Side-chain swaps in a minibinder against SecB

The target was the preprotein translocase subunit SecB from Burkholderiales.

Target sequence: MEALNVRPKLVSFRATRFHGENPVSTQKAQPLTLELTQTIEVGLAIETEKENQFQAIVKIDFVATAKQADSGEKAAEFTAGYEAKYEYPAGVVEEQVAPLFEQEVYQYMLVSQSFPLAMTHFRRELQSFGVDARMLPLGI

Starting binder sequence: DEDGERYDPDTGRWRRWLERRRIPLPGAFRFLMLPVINARGRPVQYTVAEILPSGEIVWFPPINDNQ

Computed backbone of the complex, before any changes:
Amino acid sequence: MEALNVRPKLVSFRATRFHGENPVSTQKAQPLTLELTQTIEVGLAIETEKENQFQAIVKIDFVATAKQADSGEKAAEFTAGYEAKYEYPAGVVEEQVAPLFEQEVYQYMLVSQSFPLAMTHFRRELQSFGVDARMLPLGI
Amino acid sequence: DEDGERYDPDTGRWRRWLERRRIPLPGAFRFLMLPVINARGRPVQYTVAEILPSGEIVWFPPINDNQ
């Protein structure tokens, strides 16, 4: 019997942190440059007491720094962290998932499901701080 | 914190990592933030346009050539 290609289900997505300041309340009316840096980590994990319950975890961190366009002086900073958890079905064994998890296309399949959720949340938080962030990418 | 990365907040149980990889990404994205000014000269919002590596500015919503 061939091992099936097993796609885990996204079961949990949460913000783990968010920090920001409101540039509208602290700034003169002037253009700013915003630089967005992203850090994405994927992991295959198992709960310590259950060797047959594999998880895929995607961790996404954003740092957005706003600077005055002419001077480079920092005007605001926004940071956020997100975690998406995927669960494999019961009975899945390591031999079925480890080879697939090593493939970049498989990793991208996981990130592509979770990245829009993280960016949607981040854009909403920026909007509440007076930044219309609809240009920030929903995909990588 | 390393304990936070190993702790599963959904279940209250610890994880054992089998694989961890950082996804290589291109450089930072850059945007121009433009103030939207009310009648009293105060910024009430910032709008964002992307600055491409070439220096080209991409607006939201996209500016069409059909003008």

All structures and effects on binding described here were computed rather than measured, and may be mistaken.

The first mutant took the starting binder as its template and changed arginine 15 to lysine, leucine 32 to tryptophan and glycine 41 to valine. By the model, it was far less likely to bind. Binder Arg15 had rested against target Ala45 and Ile57 and formed a salt bridge with Glu83, while the other two residues had only grazed the target. The mutant could not be placed reliably, so the cause remained unclear, and the template was kept.

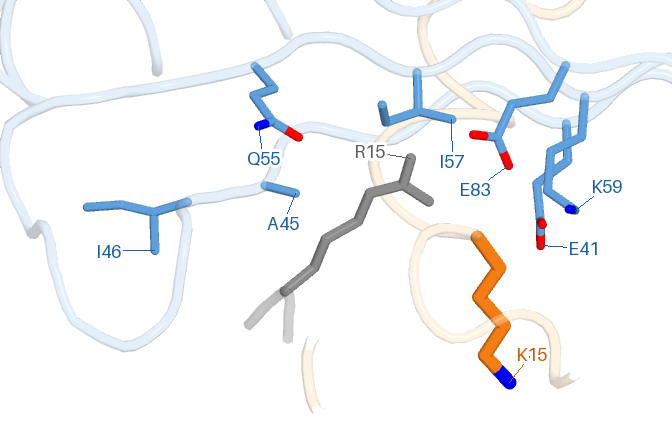
Arginine 15 to lysine near target Ala45, Ile57 and Glu83, with the old side chain gray, the new one orange and target residues blue. Throughout, dashed lines are the polar contacts of just the one model drawn; only those that persist from model to model count as bonds in the text.

Swapping aspartate 8 to threonine, leucine 18 to methionine and methionine 33 to arginine was predicted to weaken binding. In the template, Asp8 had paired with target Lys85, Leu18 had sat against target Leu44, Ile46 and Phe54, and Met33 against target Leu32, Leu34 and Val131. Putting a charged arginine among such oily side chains was plausibly costly, but no dependable pose emerged to show it. The swaps were dropped.

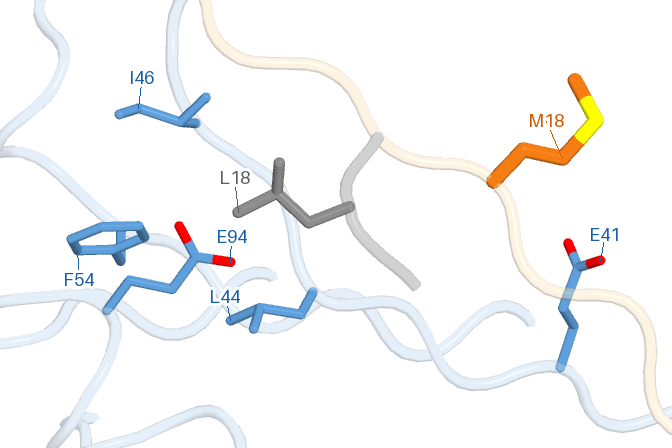
Leucine 18 to methionine, beside target Leu44, Ile46 and Phe54.

A single swap, aspartate 10 to arginine, was predicted to be harmless. The binder's loop aspartate had formed salt bridges with target Arg14 and Lys85 and a hydrogen bond with Ser12, whereas arginine found no lasting partner. Those bonds apparently contributed little, as often happens where water competes for charged groups. With nothing gained, the template stayed.

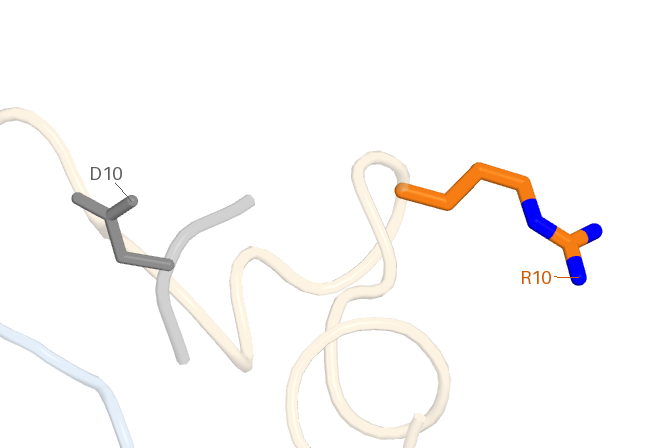
Aspartate 10 to arginine, with no target residue near enough to be drawn.

With isoleucine 23 to tryptophan, proline 35 to threonine and glutamine 45 to lysine, the modelled interaction got weaker. Binder Ile23 had bonded to the backbone of target Ile40 and nestled against Ile40, Val42 and Gln107. Binder Pro35 had leaned on target Ala29 and Gln30, while binder Gln45 was only marginally involved. Tryptophan may have been too bulky, though the mutant's placement was too uncertain to tell. It was set aside.

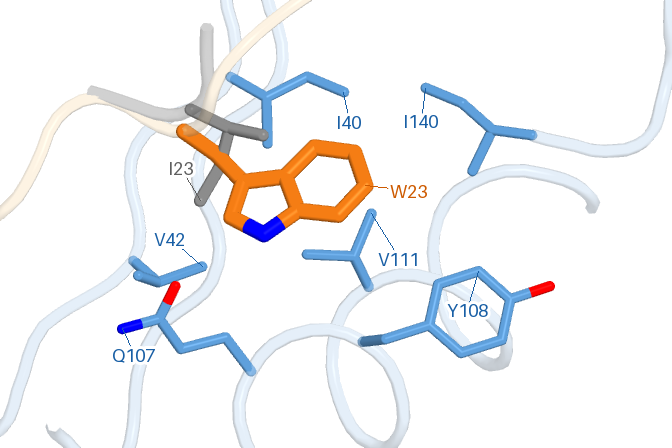
Isoleucine 23 to tryptophan, among target Ile40, Val42 and Gln107.

Changing aspartate 8 to glycine and glutamate 19 to aspartate left predicted binding about the same. Gly8 gave up the links to target Gln55 and Lys85, and binder Asp10 lost its salt bridges too. The shorter Asp19 no longer lay against target Leu44 and Phe101, but it kept the backbone hydrogen bonding to Leu44 and escaped the like charge of Glu102, which perhaps offset the loss. The template was unchanged.

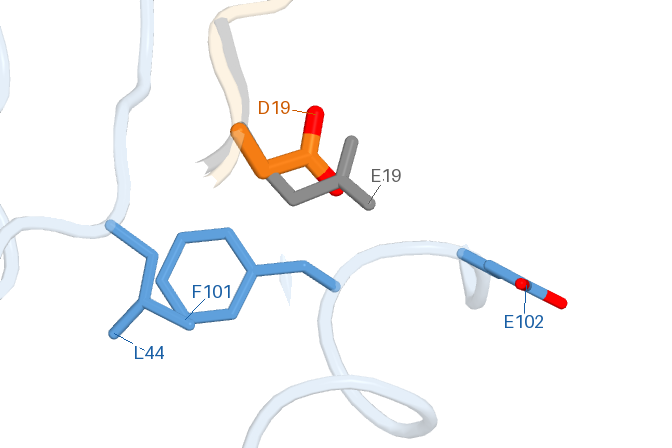
Glutamate 19 to aspartate, with target Leu44, Phe101 and Glu102.

Phenylalanine 31 to tryptophan, combined with valine 48 to histidine, was predicted to be damaging. Binder Phe31 had occupied a hydrophobic patch formed by target Leu34, Leu36, Met135 and Leu136, and binder Val48 had touched target Asp132. Both replacements were larger and more polar, so either might have fitted poorly. The model offered no trustworthy pose to decide between them, and neither was kept.

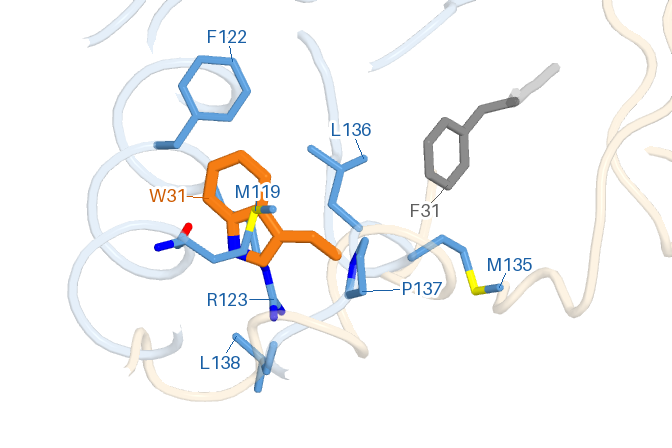
Phenylalanine 31 to tryptophan, overlaid on the template's pose near target Met135, Leu136 and Pro137.

The next mutant carried leucine 18 to tryptophan and proline 35 to alanine, and its modelled interaction was much weaker. It had no well-defined position on the target. Tryptophan may have overfilled the leucine's site at target Leu44, Ile46 and Phe54, or alanine may have loosened the stretch where proline had met target Ala29 and Gln30. Both swaps were discarded.

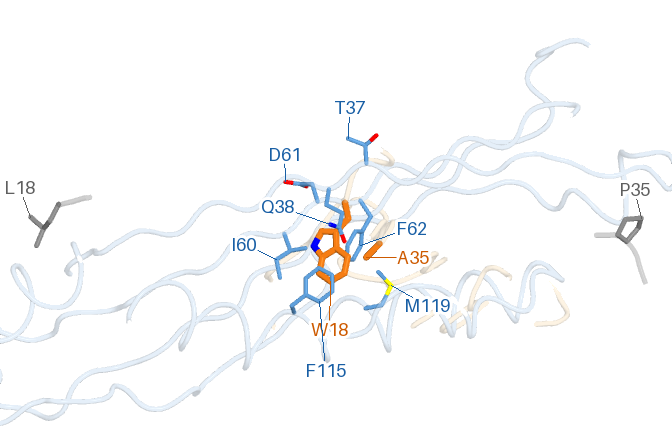
Leucine 18 to tryptophan and proline 35 to alanine, overlaid on the template's pose, with target residues including Thr37, Gln38 and Phe62.

Leucine 18 to phenylalanine with glutamate 19 to tyrosine was predicted to be tolerated. Phe18 retained the leucine's partners and also reached target Ala45 and Glu94. Tyr19 lay against target Phe101 and hydrogen-bonded to its backbone and to Gln107. An aromatic ring could therefore fit at binder position 18, but the added contacts brought no net benefit, possibly because others were lost elsewhere. The template stood.

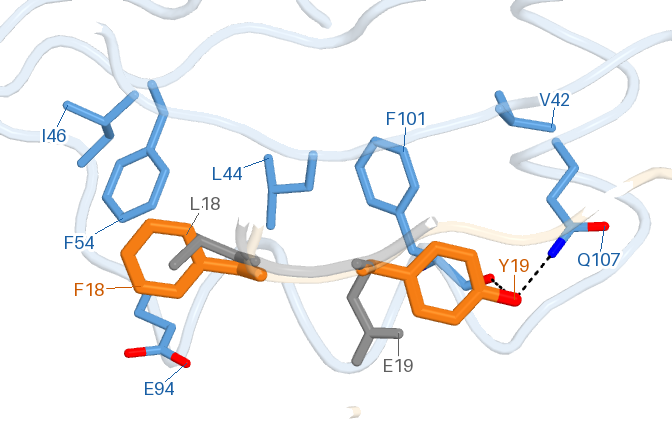
Leucine 18 to phenylalanine and glutamate 19 to tyrosine, near target Leu44, Phe54, Phe101 and Gln107.

On its own, phenylalanine 29 to leucine was predicted to strengthen binding. Leucine preserved the backbone pairing with target Leu36 and the packing against Leu36 and Pro137, while giving up contact with Gln38. Nearby, binder Leu25 gained contact with target Ile140. The smaller, more flexible side chain may have let the neighbouring loop settle more closely. This mutant became the template.

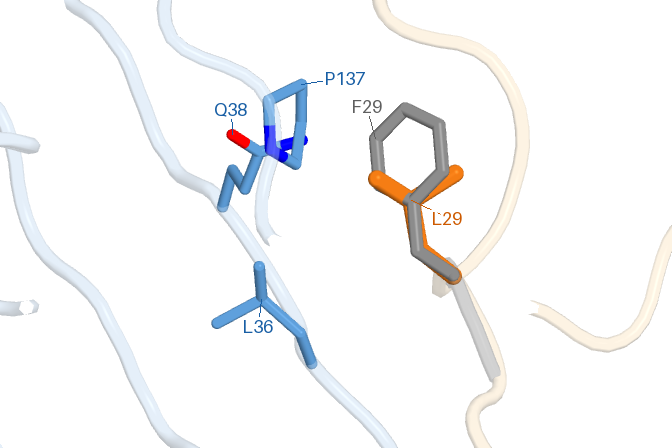
Phenylalanine 29 to leucine, beside target Leu36, Gln38 and Pro137.

Arginine 6 to phenylalanine, arginine 15 to tyrosine and alanine 28 to proline together made the design more likely to bind, by the model. Arg6 had lacked a stable partner, but Phe6 covered target Ala45 and Ile57. Tyr15 gave up the arginine's salt bridge to target Glu83, stretched along Ala45, Ile46 and Glu47, and hydrogen-bonded to Gln55. Pro28 touched target Glu35 as alanine had, and may have stiffened its loop. The rings plausibly suited this partly hydrophobic face, though no swap was tested alone. All three entered the template.

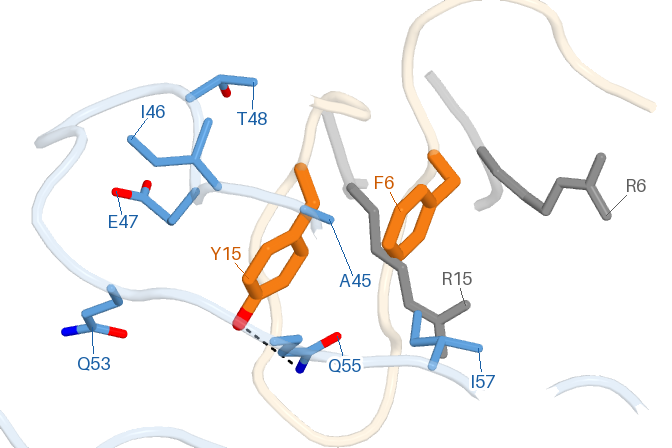
Arginine 15 to tyrosine and arginine 6 to phenylalanine, with target Ala45, Glu47, Gln55 and Ile57.

The model saw little difference after aspartate 1 to glutamine and phenylalanine 60 to tyrosine. Neither residue at binder position 1 held a persistent contact. Tyr60 lost the phenylalanine's contacts with target Arg134 and Met135, while binder Ile63 came to rest on Arg134, perhaps compensating. Neither swap was carried forward.

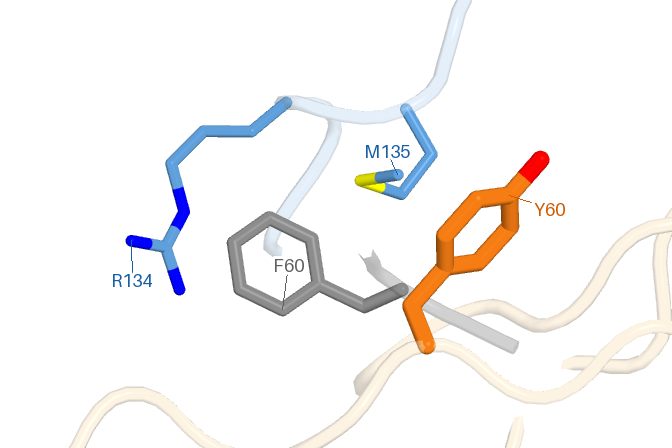
Phenylalanine 60 to tyrosine, near target Arg134 and Met135.

Swapping tryptophan 17 to lysine and isoleucine 23 to serine was predicted to be very harmful. Binder Trp17 had spread across target Gly43, Leu44, Ala45 and Ile57. Lysine lost that coverage and brought a positive charge near target Lys59. Ser23 still bonded to the backbone of target Ile40 but no longer reached Val42 or Gln107. Backbone pairing seemed insufficient without hydrophobic side chains to support it, though each swap's share was unknown. The template was retained.

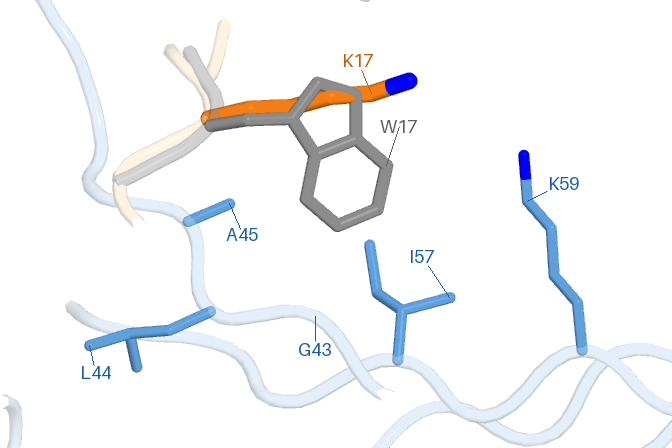
Tryptophan 17 to lysine, beside target Ala45, Ile57 and Lys59.

Aspartate 10 to arginine, tried on this template, was predicted to be neutral. Here arginine touched target Val11 and formed a salt bridge with Glu87, replacing the aspartate's bridge to Lys85. With opposite charges close together, this part of the target could apparently accommodate either sign. The swap was not adopted.

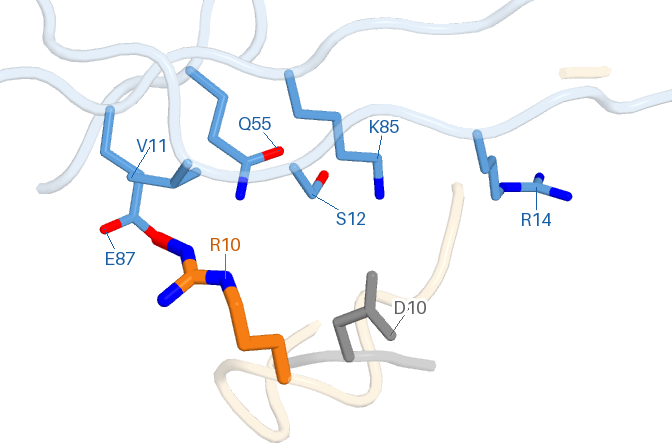
Aspartate 10 to arginine, with target Val11, Arg14, Lys85 and Glu87.

Proline 43 to methionine together with tyrosine 46 to arginine was predicted to be advantageous. Pro43 had only brushed the target, whereas Met43 settled against target Ala29. Tyr46 had contacted target Val24 and Leu32 and bonded to the backbone of Gly130 and Asp132. Arg46 instead formed a salt bridge with Asp132, despite the like charge of target Arg134 nearby, and binder Gln45 gained a hydrogen bond to the backbone of target Gln30. These gains seemingly outweighed some lost hydrophobic contact, and the mutant became the template.

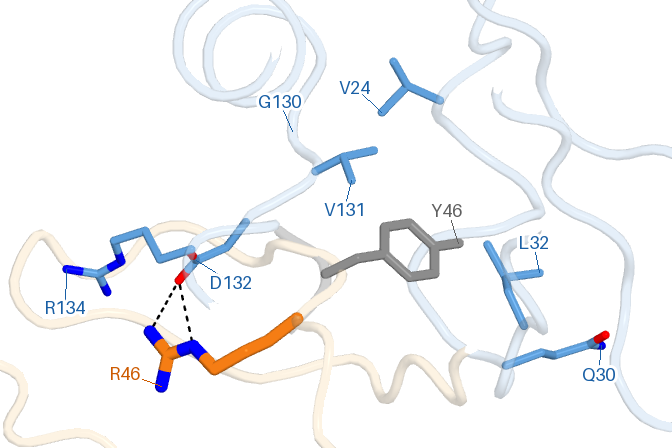
Tyrosine 46 to arginine, among target Val24, Leu32, Asp132 and Arg134.

When aspartate 10 to arginine was paired with methionine 43 to proline, the modelled interaction hardly changed. Arg10 again exchanged target Lys85 for Glu87, and the restored proline lost the contact with target Ala29. Since methionine could be removed at little cost, Arg46 was probably the main source of the preceding gain. The template kept Asp10 and Met43.

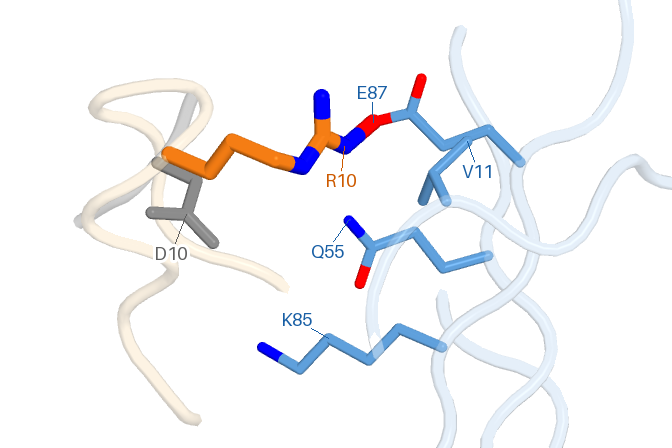
Aspartate 10 to arginine, near target Val11, Lys85 and Glu87.

Aspartate 10 to arginine was then made alone on the same template, and was predicted to be tolerated, without benefit. The salt bridge moved to target Glu87 as before, while binder Asp8, Tyr15 and Trp17 each lost some packing. This made it less likely that Arg10 had masked a cost of removing Met43. The swap was left out.

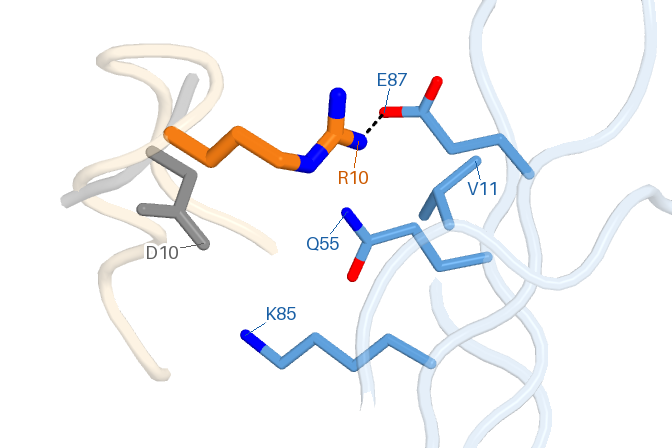
Aspartate 10 to arginine, beside target Val11, Gln55, Lys85 and Glu87.

Arginine 16 to methionine with proline 35 to glutamate gave a mutant about as likely to bind as the template, by the model. Met16 lost the salt bridge to target Glu51 and the contact with Thr48, but kept its backbone pairing and packing with Ile46. Glu35 only skimmed target Gln27, Lys28 and Ala29. Neither original side chain appeared essential, which suggested that losing Pro35 did not by itself explain the earlier setbacks. The template remained in place.

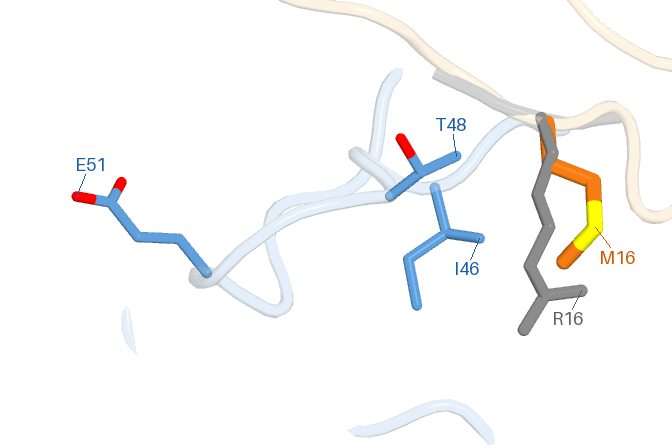
Arginine 16 to methionine, with target Ile46, Thr48 and Glu51.

The best design overall combined arginine 6 to phenylalanine, arginine 15 to tyrosine, alanine 28 to proline, phenylalanine 29 to leucine, proline 43 to methionine and tyrosine 46 to arginine. By the model, it was far more likely to bind than the start, and its interface was predicted with confidence.

Final binder sequence: DEDGEFYDPDTGRWYRWLERRRIPLPGPLRFLMLPVINARGRMVQRTVAEILPSGEIVWFPPINDNQ

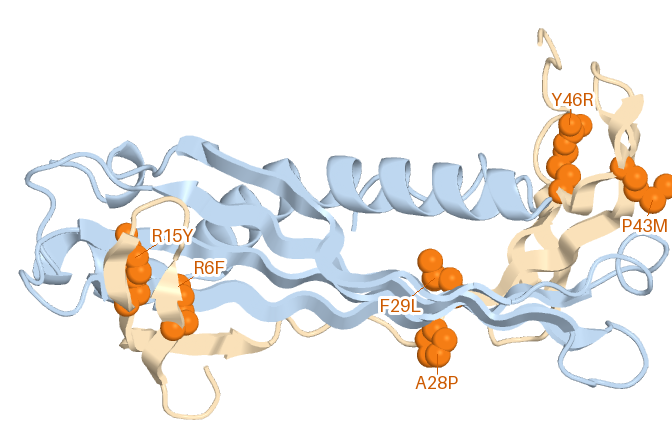
The whole final complex, with the target pale blue, the binder pale orange and side chains that differ from the start as orange spheres.

The predictions favored a binder that paired its backbone with the target's strands from Leu32 to Ile46, and with the loop at Gly130 and Asp132, while covering the neighbouring surface with hydrophobic side chains. On the binder, that meant a broad ring at position 17, leucine or phenylalanine at 18, isoleucine at 23, phenylalanine at 31 and methionine at 33, although the evidence for these came from combined swaps. The clearest single preference was for leucine over phenylalanine at 29. Aromatic residues at 6 and 15 with proline at 28 were favored as a set, and arginine at 46 probably suited target Asp132.

The predictions disfavored mutants that put charged or small polar residues at binder positions 17, 23 or 33, or tryptophan at 18, 23 or 31. They were largely indifferent to the salt bridges at binder positions 8, 10 and 16. Hydrophobic side chains of a fitting size along the paired strands appeared to matter more than extra contacts for their own sake.